# Substitutions in a minibinder against a Clostridium Mov34/MPN/PAD-1 family protein

A loop isoleucine was the most distinctive residue at the modelled site on the target, a Mov34/MPN/PAD-1 family protein from Clostridium. Strands of a 93-residue minibinder gathered around it. All structures and binding outcomes described here were computed, not measured.

Target sequence: MSITIDLENKKIKIEDSVINLMNSYKQVHEEDCEAGGILIGRENIDTGNVIIEYATEPCKKDKRERNYFHRKDKKHIEVYNNLYKKHNSIYAYIGEWHTHPEDYPTYSYIDINNWRRITRINSDKKKIYYHVIVGNKDLRIWEYNVKQIKRVY

Starting binder: QSVPLLRVDKDGRVIPLNEDSKNVTGIVKPYGDSIIAQLKQDGVSYAARYKATKEELKKRVKSIVLKDKTLTFTFDDGTTATSELSPQKKEDF

Backbone model:
Amino acid sequence: MSITIDLENKKIKIEDSVINLMNSYKQVHEEDCEAGGILIGRENIDTGNVIIEYATEPCKKDKRERNYFHRKDKKHIEVYNNLYKKHNSIYAYIGEWHTHPEDYPTYSYIDINNWRRITRINSDKKKIYYHVIVGNKDLRIWEYNVKQIKRVY
Amino acid sequence: QSVPLLRVDKDGRVIPLNEDSKNVTGIVKPYGDSIIAQLKQDGVSYAARYKATKEELKKRVKSIVLKDKTLTFTFDDGTTATSELSPQKKEDF
């Protein structure tokens, strides 16, 4: 089922296909490593509404450990670029997702540092990014920019 | 001969400048690494997401011209950029 988040002045939607993809990587077995990728979707700059329609999956050159995921493979960006070209330049990088081995996930200091790095790539301080962390019993979503991190789901 | 021409105000709202653009509404402004246009004409919604250079993101879009599937931005320094304009298939969210 899709997720729709009603915030004070905007709505965020994640398509069911994206939810299902991310949940298929849950670390239900002891040997399962963290998985992750980028989130791709559309942004309404007038309303602030976001719809997340695609997610990339772990790729061969990514670093995956029980408690660590590092997106290194250029394939993630290539998937985004292909969607951008194929759909007349309407898709945007929305943010990223990854799994955690615990039931009720929260961001780590490593996650915060990565989010800070992402916000520094872009000079636009108004740009808001989204991050999904998938635990074994819960899925949580944060929005972040250069100044703050807020849990929205 | 003529094509829709619109001015972009300080808030990014489009203002029609000729008869061909009188039914066009929308917004054009920077967000992230892009300049985004969200336009509506005669009940049909259109979008463009132009990945701009760092230099272009420092400028202000002064006006736009629509021709076929193409949107041309004119910046406040007189330079231009062109983006593909596409109809949006899903209802606005």

That isoleucine, target Ile45, lay against binder Ile27, Lys29, Tyr31, Ile36 and Gln38. Each step altered the binder and was compared with the parent sequence, the best design up to that point.

## Step 1: G32N + I36T + K51L

The backbone of binder Gly32, in a loop, hydrogen-bonded to target Asp124. On the strands, Ile36 packed on target Ile45, while Lys51 lay against target Tyr80 and Tyr84 and hydrogen-bonded to Tyr80. Predicted affinity fell sharply, and no reliable complex emerged. A stiffer loop, reduced nonpolar cover or the missing lysine amine could each have been responsible.

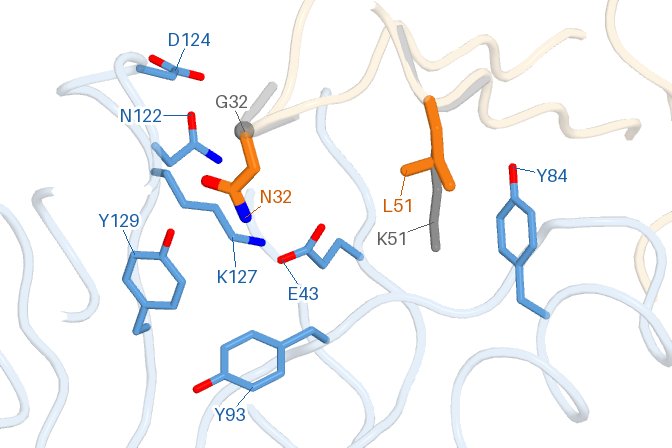
G32N and K51L near target Tyr84, Asp124 and Lys127, with old side chains gray, new ones orange and target residues blue. Here and below, any dashes link polar atoms that lie close in one sampled model; the text goes by what most predictions agree on, which may be fewer bonds.

## Step 2: A48L + R49V

On the binder's fifth strand, Ala48 grazed target Ser89. Arg49 formed a salt bridge with target Glu43, packed on Tyr84 and Ala92, and made backbone hydrogen bonds to Tyr84 and Ser89. The pair was predicted to be strongly deleterious, leaving the binding mode uncertain. Valine lacks arginine's reach and charge, a plausible cause, although Leu48 may have contributed.

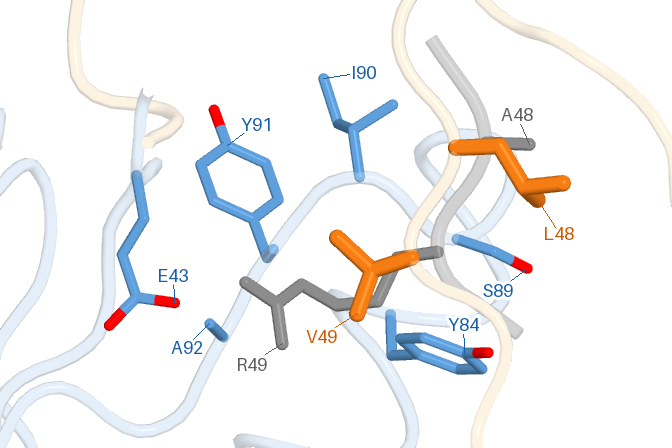
A48L and R49V beside target Glu43, Tyr84, Ser89 and Ala92.

## Step 3: Q38N + E84L

Both positions lay on binder strands. Gln38 packed on target Asn44 and Ile45, hydrogen-bonding to Asn44 and the Ile45 backbone, while Glu84 rested on target Asn88. Predicted affinity rose, and both substitutions entered the parent sequence.

The shorter Asn38 kept only the Asn44 packing and the bond to the Ile45 backbone, and Leu84 still lay on Asn88. Binder Arg49 lost its bond to target Ser89, and binder Ser86 its packing on Asn88. These contacts did not explain the gain.

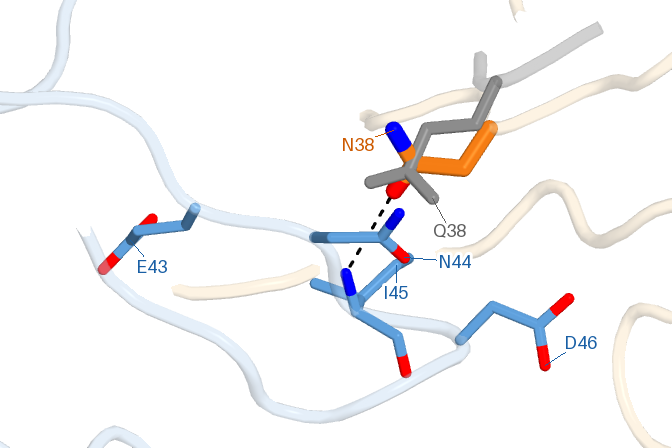
Q38N beside target Asn44, Ile45 and Asp46.

## Step 4: I27N + R49Y + F93K

Binder Ile27, on a strand, packed on target Ile45 and Asp46, and Arg49 paired with target Glu43. The terminal Phe93 covered target Arg42, Glu43 and Asn44. This combination was expected to hurt greatly, and the model could not place the binder with confidence. It removed two hydrophobic side chains and a salt bridge at once, so no single cause could be assigned.

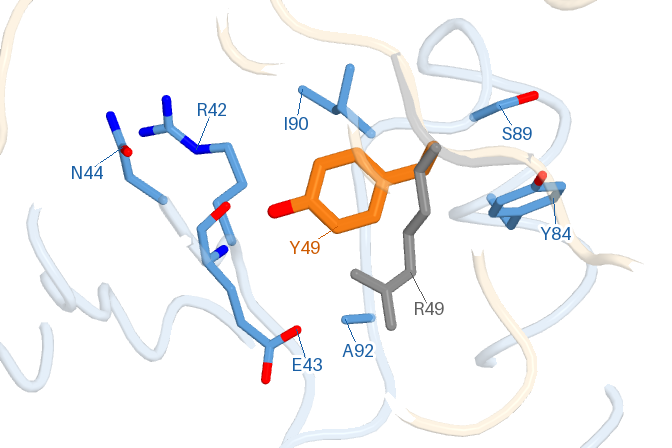
R49Y among target Glu43, Tyr84, Ile90 and Ala92.

## Step 5: L84I

Binder Leu84 lay against target Asn88. Its isomer was predicted to be neutral, and leucine was retained. Ile84 made the same contact, and binder Lys51 gained a backbone hydrogen bond to target Tyr84. The position appeared indifferent to where the side chain branched.

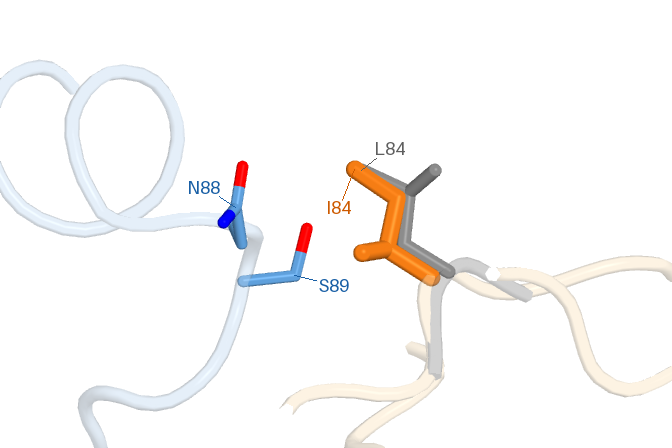
L84I next to target Asn88 and Ser89.

## Step 6: N38D + Y50A

Binder Asn38 hydrogen-bonded to the backbone of target Ile45, while Tyr50, on the fifth strand, only brushed target Tyr84. A large drop in affinity was predicted, with no dependable pose. Aspartate lacks the amide's hydrogen-bond donor and would bring negative charge near target Glu43 and Asp46. Removing the tyrosine ring might also have unsettled the binder's fold.

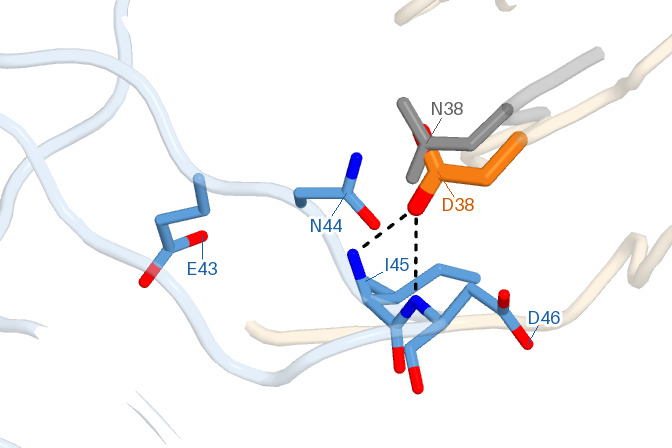
N38D near target Glu43, Asn44, Ile45 and Asp46.

## Step 7: Y31K

Binder Tyr31, on the third strand, packed on target Glu43, Ile45 and Lys127 and hydrogen-bonded to the Ile128 backbone. Lysine alone was predicted to be severely deleterious, and no credible complex remained. The ring probably supplied a broad packing surface that a flexible chain could not, and the added charge may have been unwelcome near Lys127.

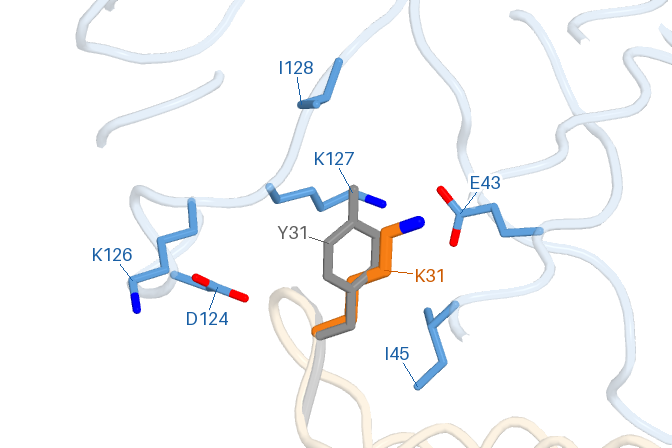
Y31K among target Glu43, Ile45, Lys127 and Ile128.

## Step 8: G32H + K51E

Binder Gly32 bonded through its backbone to target Asp124, and Lys51 packed on the helical target residues Tyr80 and Tyr84. Predicted affinity fell steeply, and the binder's placement became unreliable. Histidine may have crowded the loop, or glutamate may have suited the aromatic rings poorly. As in step 1, the two positions changed together and could not be separated.

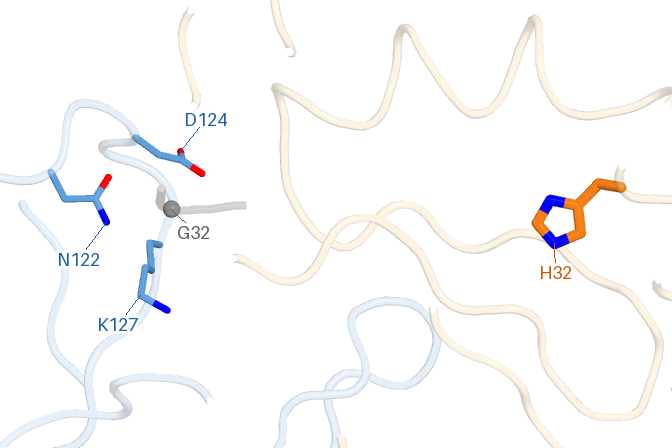
G32H near target Asn122, Asp124 and Lys127.

## Step 9: S86P + D92T + F93H

In the binder's tail, Ser86 lightly touched target Asn88 and Ile90, and Asp92 grazed target Arg42 and Ile51. Phe93 packed on target Arg42, Glu43 and Asn44. The set was expected to hurt badly and gave no trustworthy pose. Phe93 had the most contact to lose, though proline could also have redirected the tail.

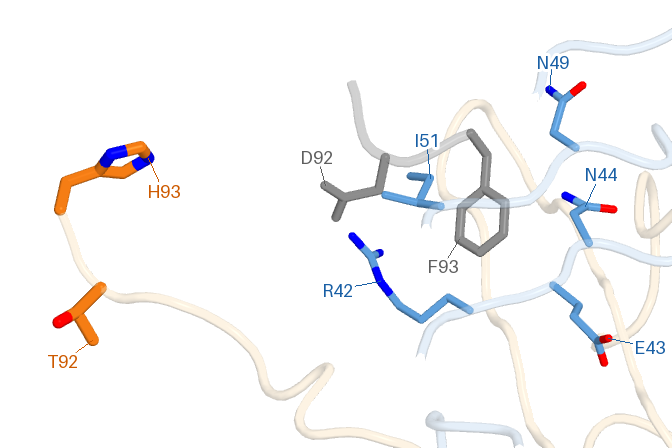
D92T and F93H beside target Arg42, Glu43, Asn44 and Ile51.

## Step 10: Y31K + N38Y

Binder Tyr31 and Asn38 both contacted target Ile45, the former by packing and the latter by a bond to its backbone. The prediction was strongly deleterious, without a settled binding mode. Y31K had done as much alone, so the effect of a bulky ring at position 38 stayed unknown.

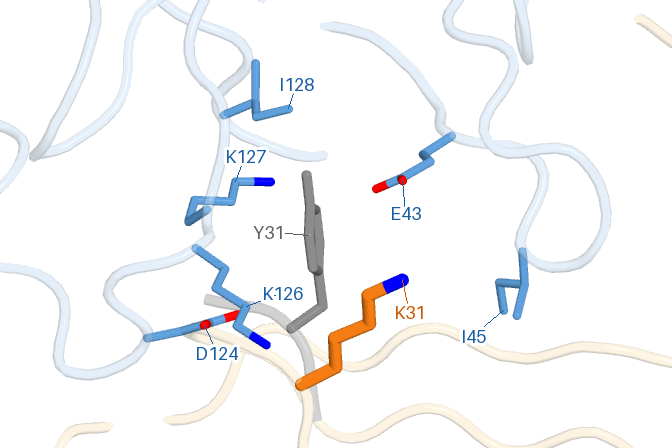
Y31K with target Glu43, Ile45, Lys126 and Lys127.

## Step 11: I15T + A48S + Y50H

Of these binder strand residues, Ile15 and Ala48 had no persistent target contact, and Tyr50 just reached target Tyr84. The substitutions were predicted to be beneficial and were all carried forward. Thr15 and Ser48 made no lasting contact either, and His50 still only skimmed Tyr84. The interface offered no explanation, although an effect on the binder's own sheet was possible.

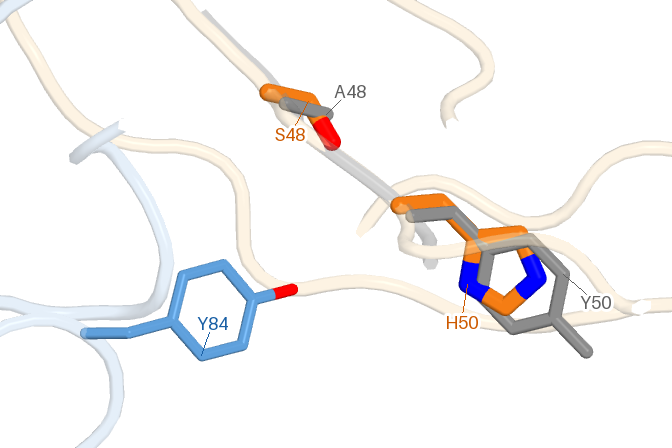
A48S and Y50H shown with target Tyr84.

## Step 12: Y31E + N38Y

Binder Tyr31 spanned target Glu43, Ile45 and Lys127, and Asn38 lay on target Asn44. Predicted affinity dropped heavily, with no convincing pose. Glutamate would give up the ring's packing and put like charge near Glu43, but Tyr38 may have shared the blame.

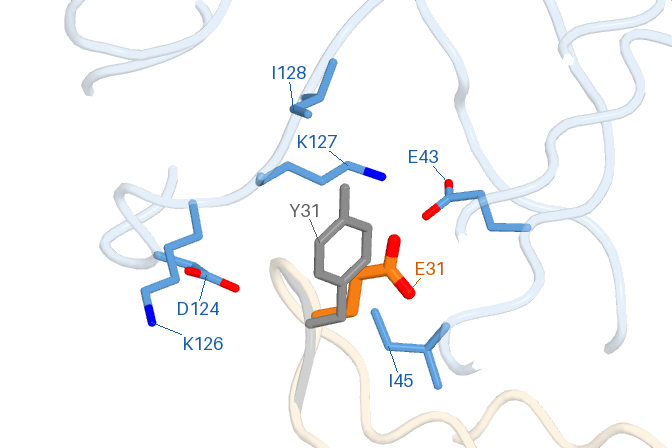
Y31E among target Glu43, Ile45, Asp124 and Lys127.

## Step 13: K90D

Lys90, in the binder's tail, made only glancing contact with target Arg42, a residue of like charge. The reversal was expected to help, and it joined the parent sequence. Asp90 formed a salt bridge with Arg42 and packed on target Ile51. Turning repulsion into attraction probably outweighed the carboxylate's new proximity to target Glu15.

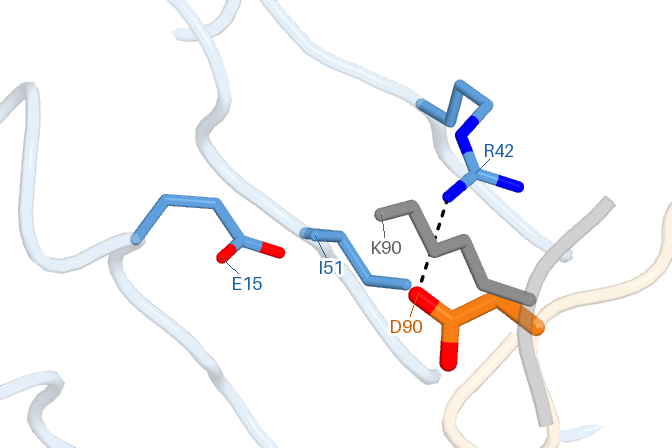
K90D beside target Glu15, Arg42 and Ile51.

## Step 14: F93H

Binder Phe93 now packed on target Ile51 as well as Arg42, Glu43 and Asn44. Histidine was predicted to be strongly deleterious. His93 left that patch and merely brushed target Lys11. The smaller, more polar ring apparently could not hold the tail in place, which may also have contributed in step 9.

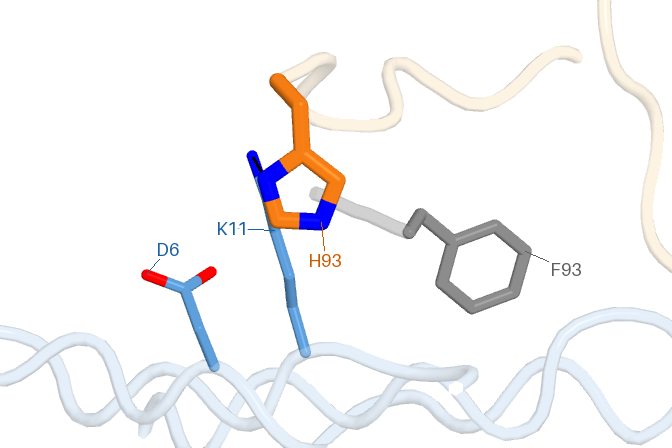
F93H shown with target Asp6 and Lys11.

## Step 15: Y31N + H50M + L84D

Binder Tyr31 lay on target Ile45 and its neighbors, His50 grazed target Tyr84, and Leu84 packed on target Asn88. Predicted affinity fell, though less than with the earlier replacements of Tyr31.

Asn31 only skimmed target Asn122, Asp124 and Lys127, Asp84 had faint contact with Asn88 and Ser89, and Met50 remained marginal. Binder Gly32 and Lys51 lost hydrogen bonds to target Asp124 and Asn81, respectively, while binder Asp92 gained a salt bridge with target Lys11. Reduced packing at positions 31 and 84 was a likely cause.

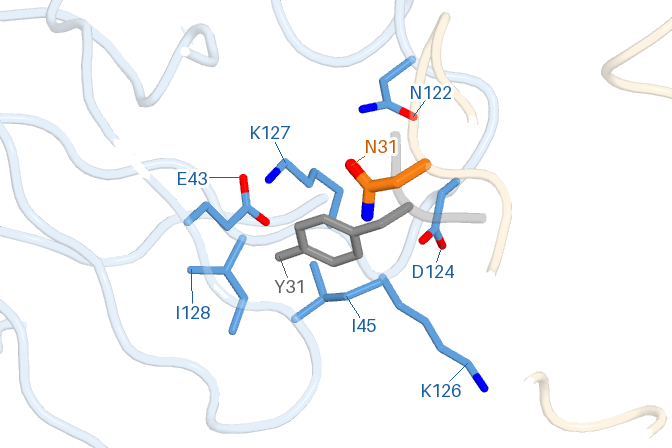
Y31N near target Ile45, Asn122, Asp124 and Lys127.

## Step 16: Y31E + D33E + L84M

Binder Tyr31 bonded to the backbone of target Ile128, loop residue Asp33 brushed target Asn122, and Leu84 rested on target Asn88. The trio was expected to hurt severely, and no reliable pose was found. Since the other substitutions were conservative, Y31E was the leading suspect.

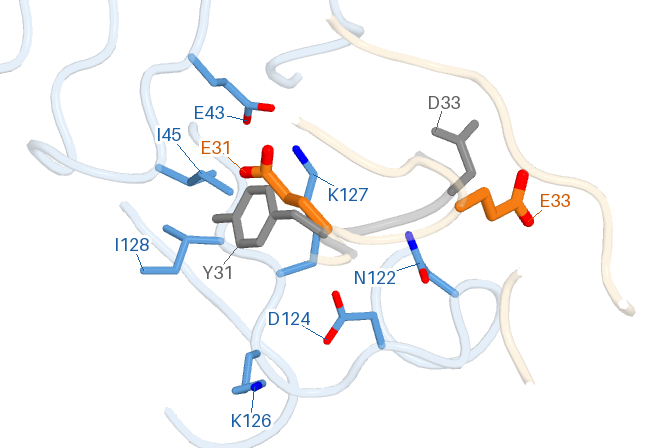
Y31E and D33E near target Glu43, Ile45, Asn122 and Lys127.

## Step 17: K29F + L84T + Q88E

Binder Lys29, on the third strand, packed on target Ile45, and Leu84 on target Asn88. In the tail, Gln88 hydrogen-bonded to target Arg42. Predicted affinity fell greatly, and the complex became uncertain. Phenylalanine may have crowded Ile45, or threonine may have covered Asn88 poorly, but no substitution was tested alone.

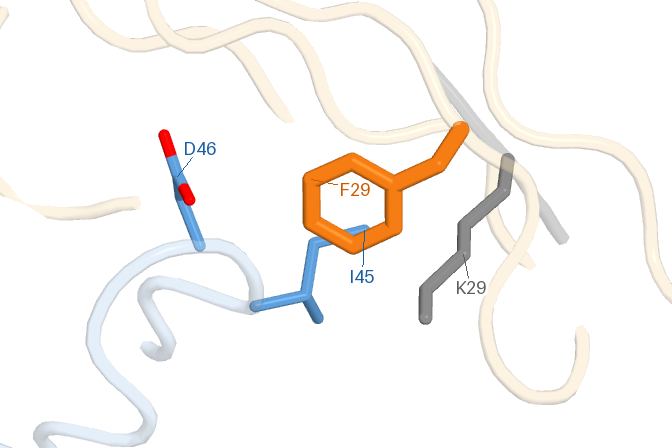
K29F beside target Ile45 and Asp46.

## Final design

The best design came from step 13 and carried I15T + Q38N + A48S + Y50H + E84L + K90D. Its predicted affinity was far above that of the starting binder, and its interface was modelled with confidence.

Final binder: QSVPLLRVDKDGRVTPLNEDSKNVTGIVKPYGDSIIANLKQDGVSYASRHKATKEELKKRVKSIVLKDKTLTFTFDDGTTATSLLSPQKDEDF

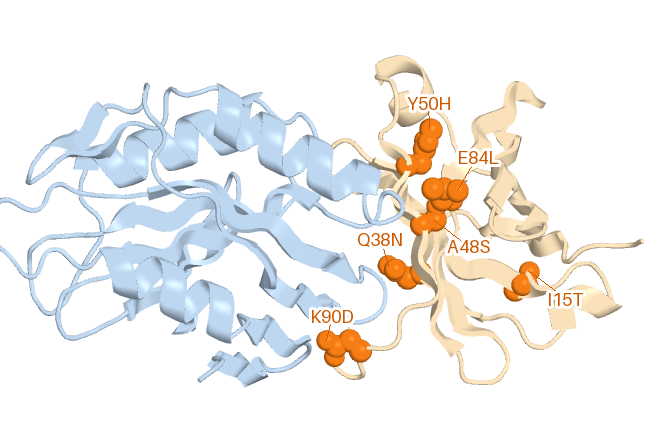
The whole final complex, with the target pale blue, the binder pale orange and side chains that differ from the start as orange spheres.

## What the predictions favored

Single substitutions gave the clearest guidance. The predictions favored tyrosine at binder position 31, against target Ile45 and the Ile128 backbone, and phenylalanine at 93, over target Arg42 to Asn44 and Ile51. They also favored aspartate at 90, opposite target Arg42, while leucine and isoleucine served equally at 84.

Other preferences rested on combined substitutions and were less certain. The best model surrounded target Ile45 with the aliphatic portions of binder Ile27, Lys29 and Ile36, and met its backbone with the amide of Asn38. It kept glycine at 32 and long basic side chains at 49 and 51, facing target Glu43 and the helical tyrosines.

The predictions argued against charge at binder position 31, a polar replacement for Phe93, and lysine at 90 beside the target's arginine.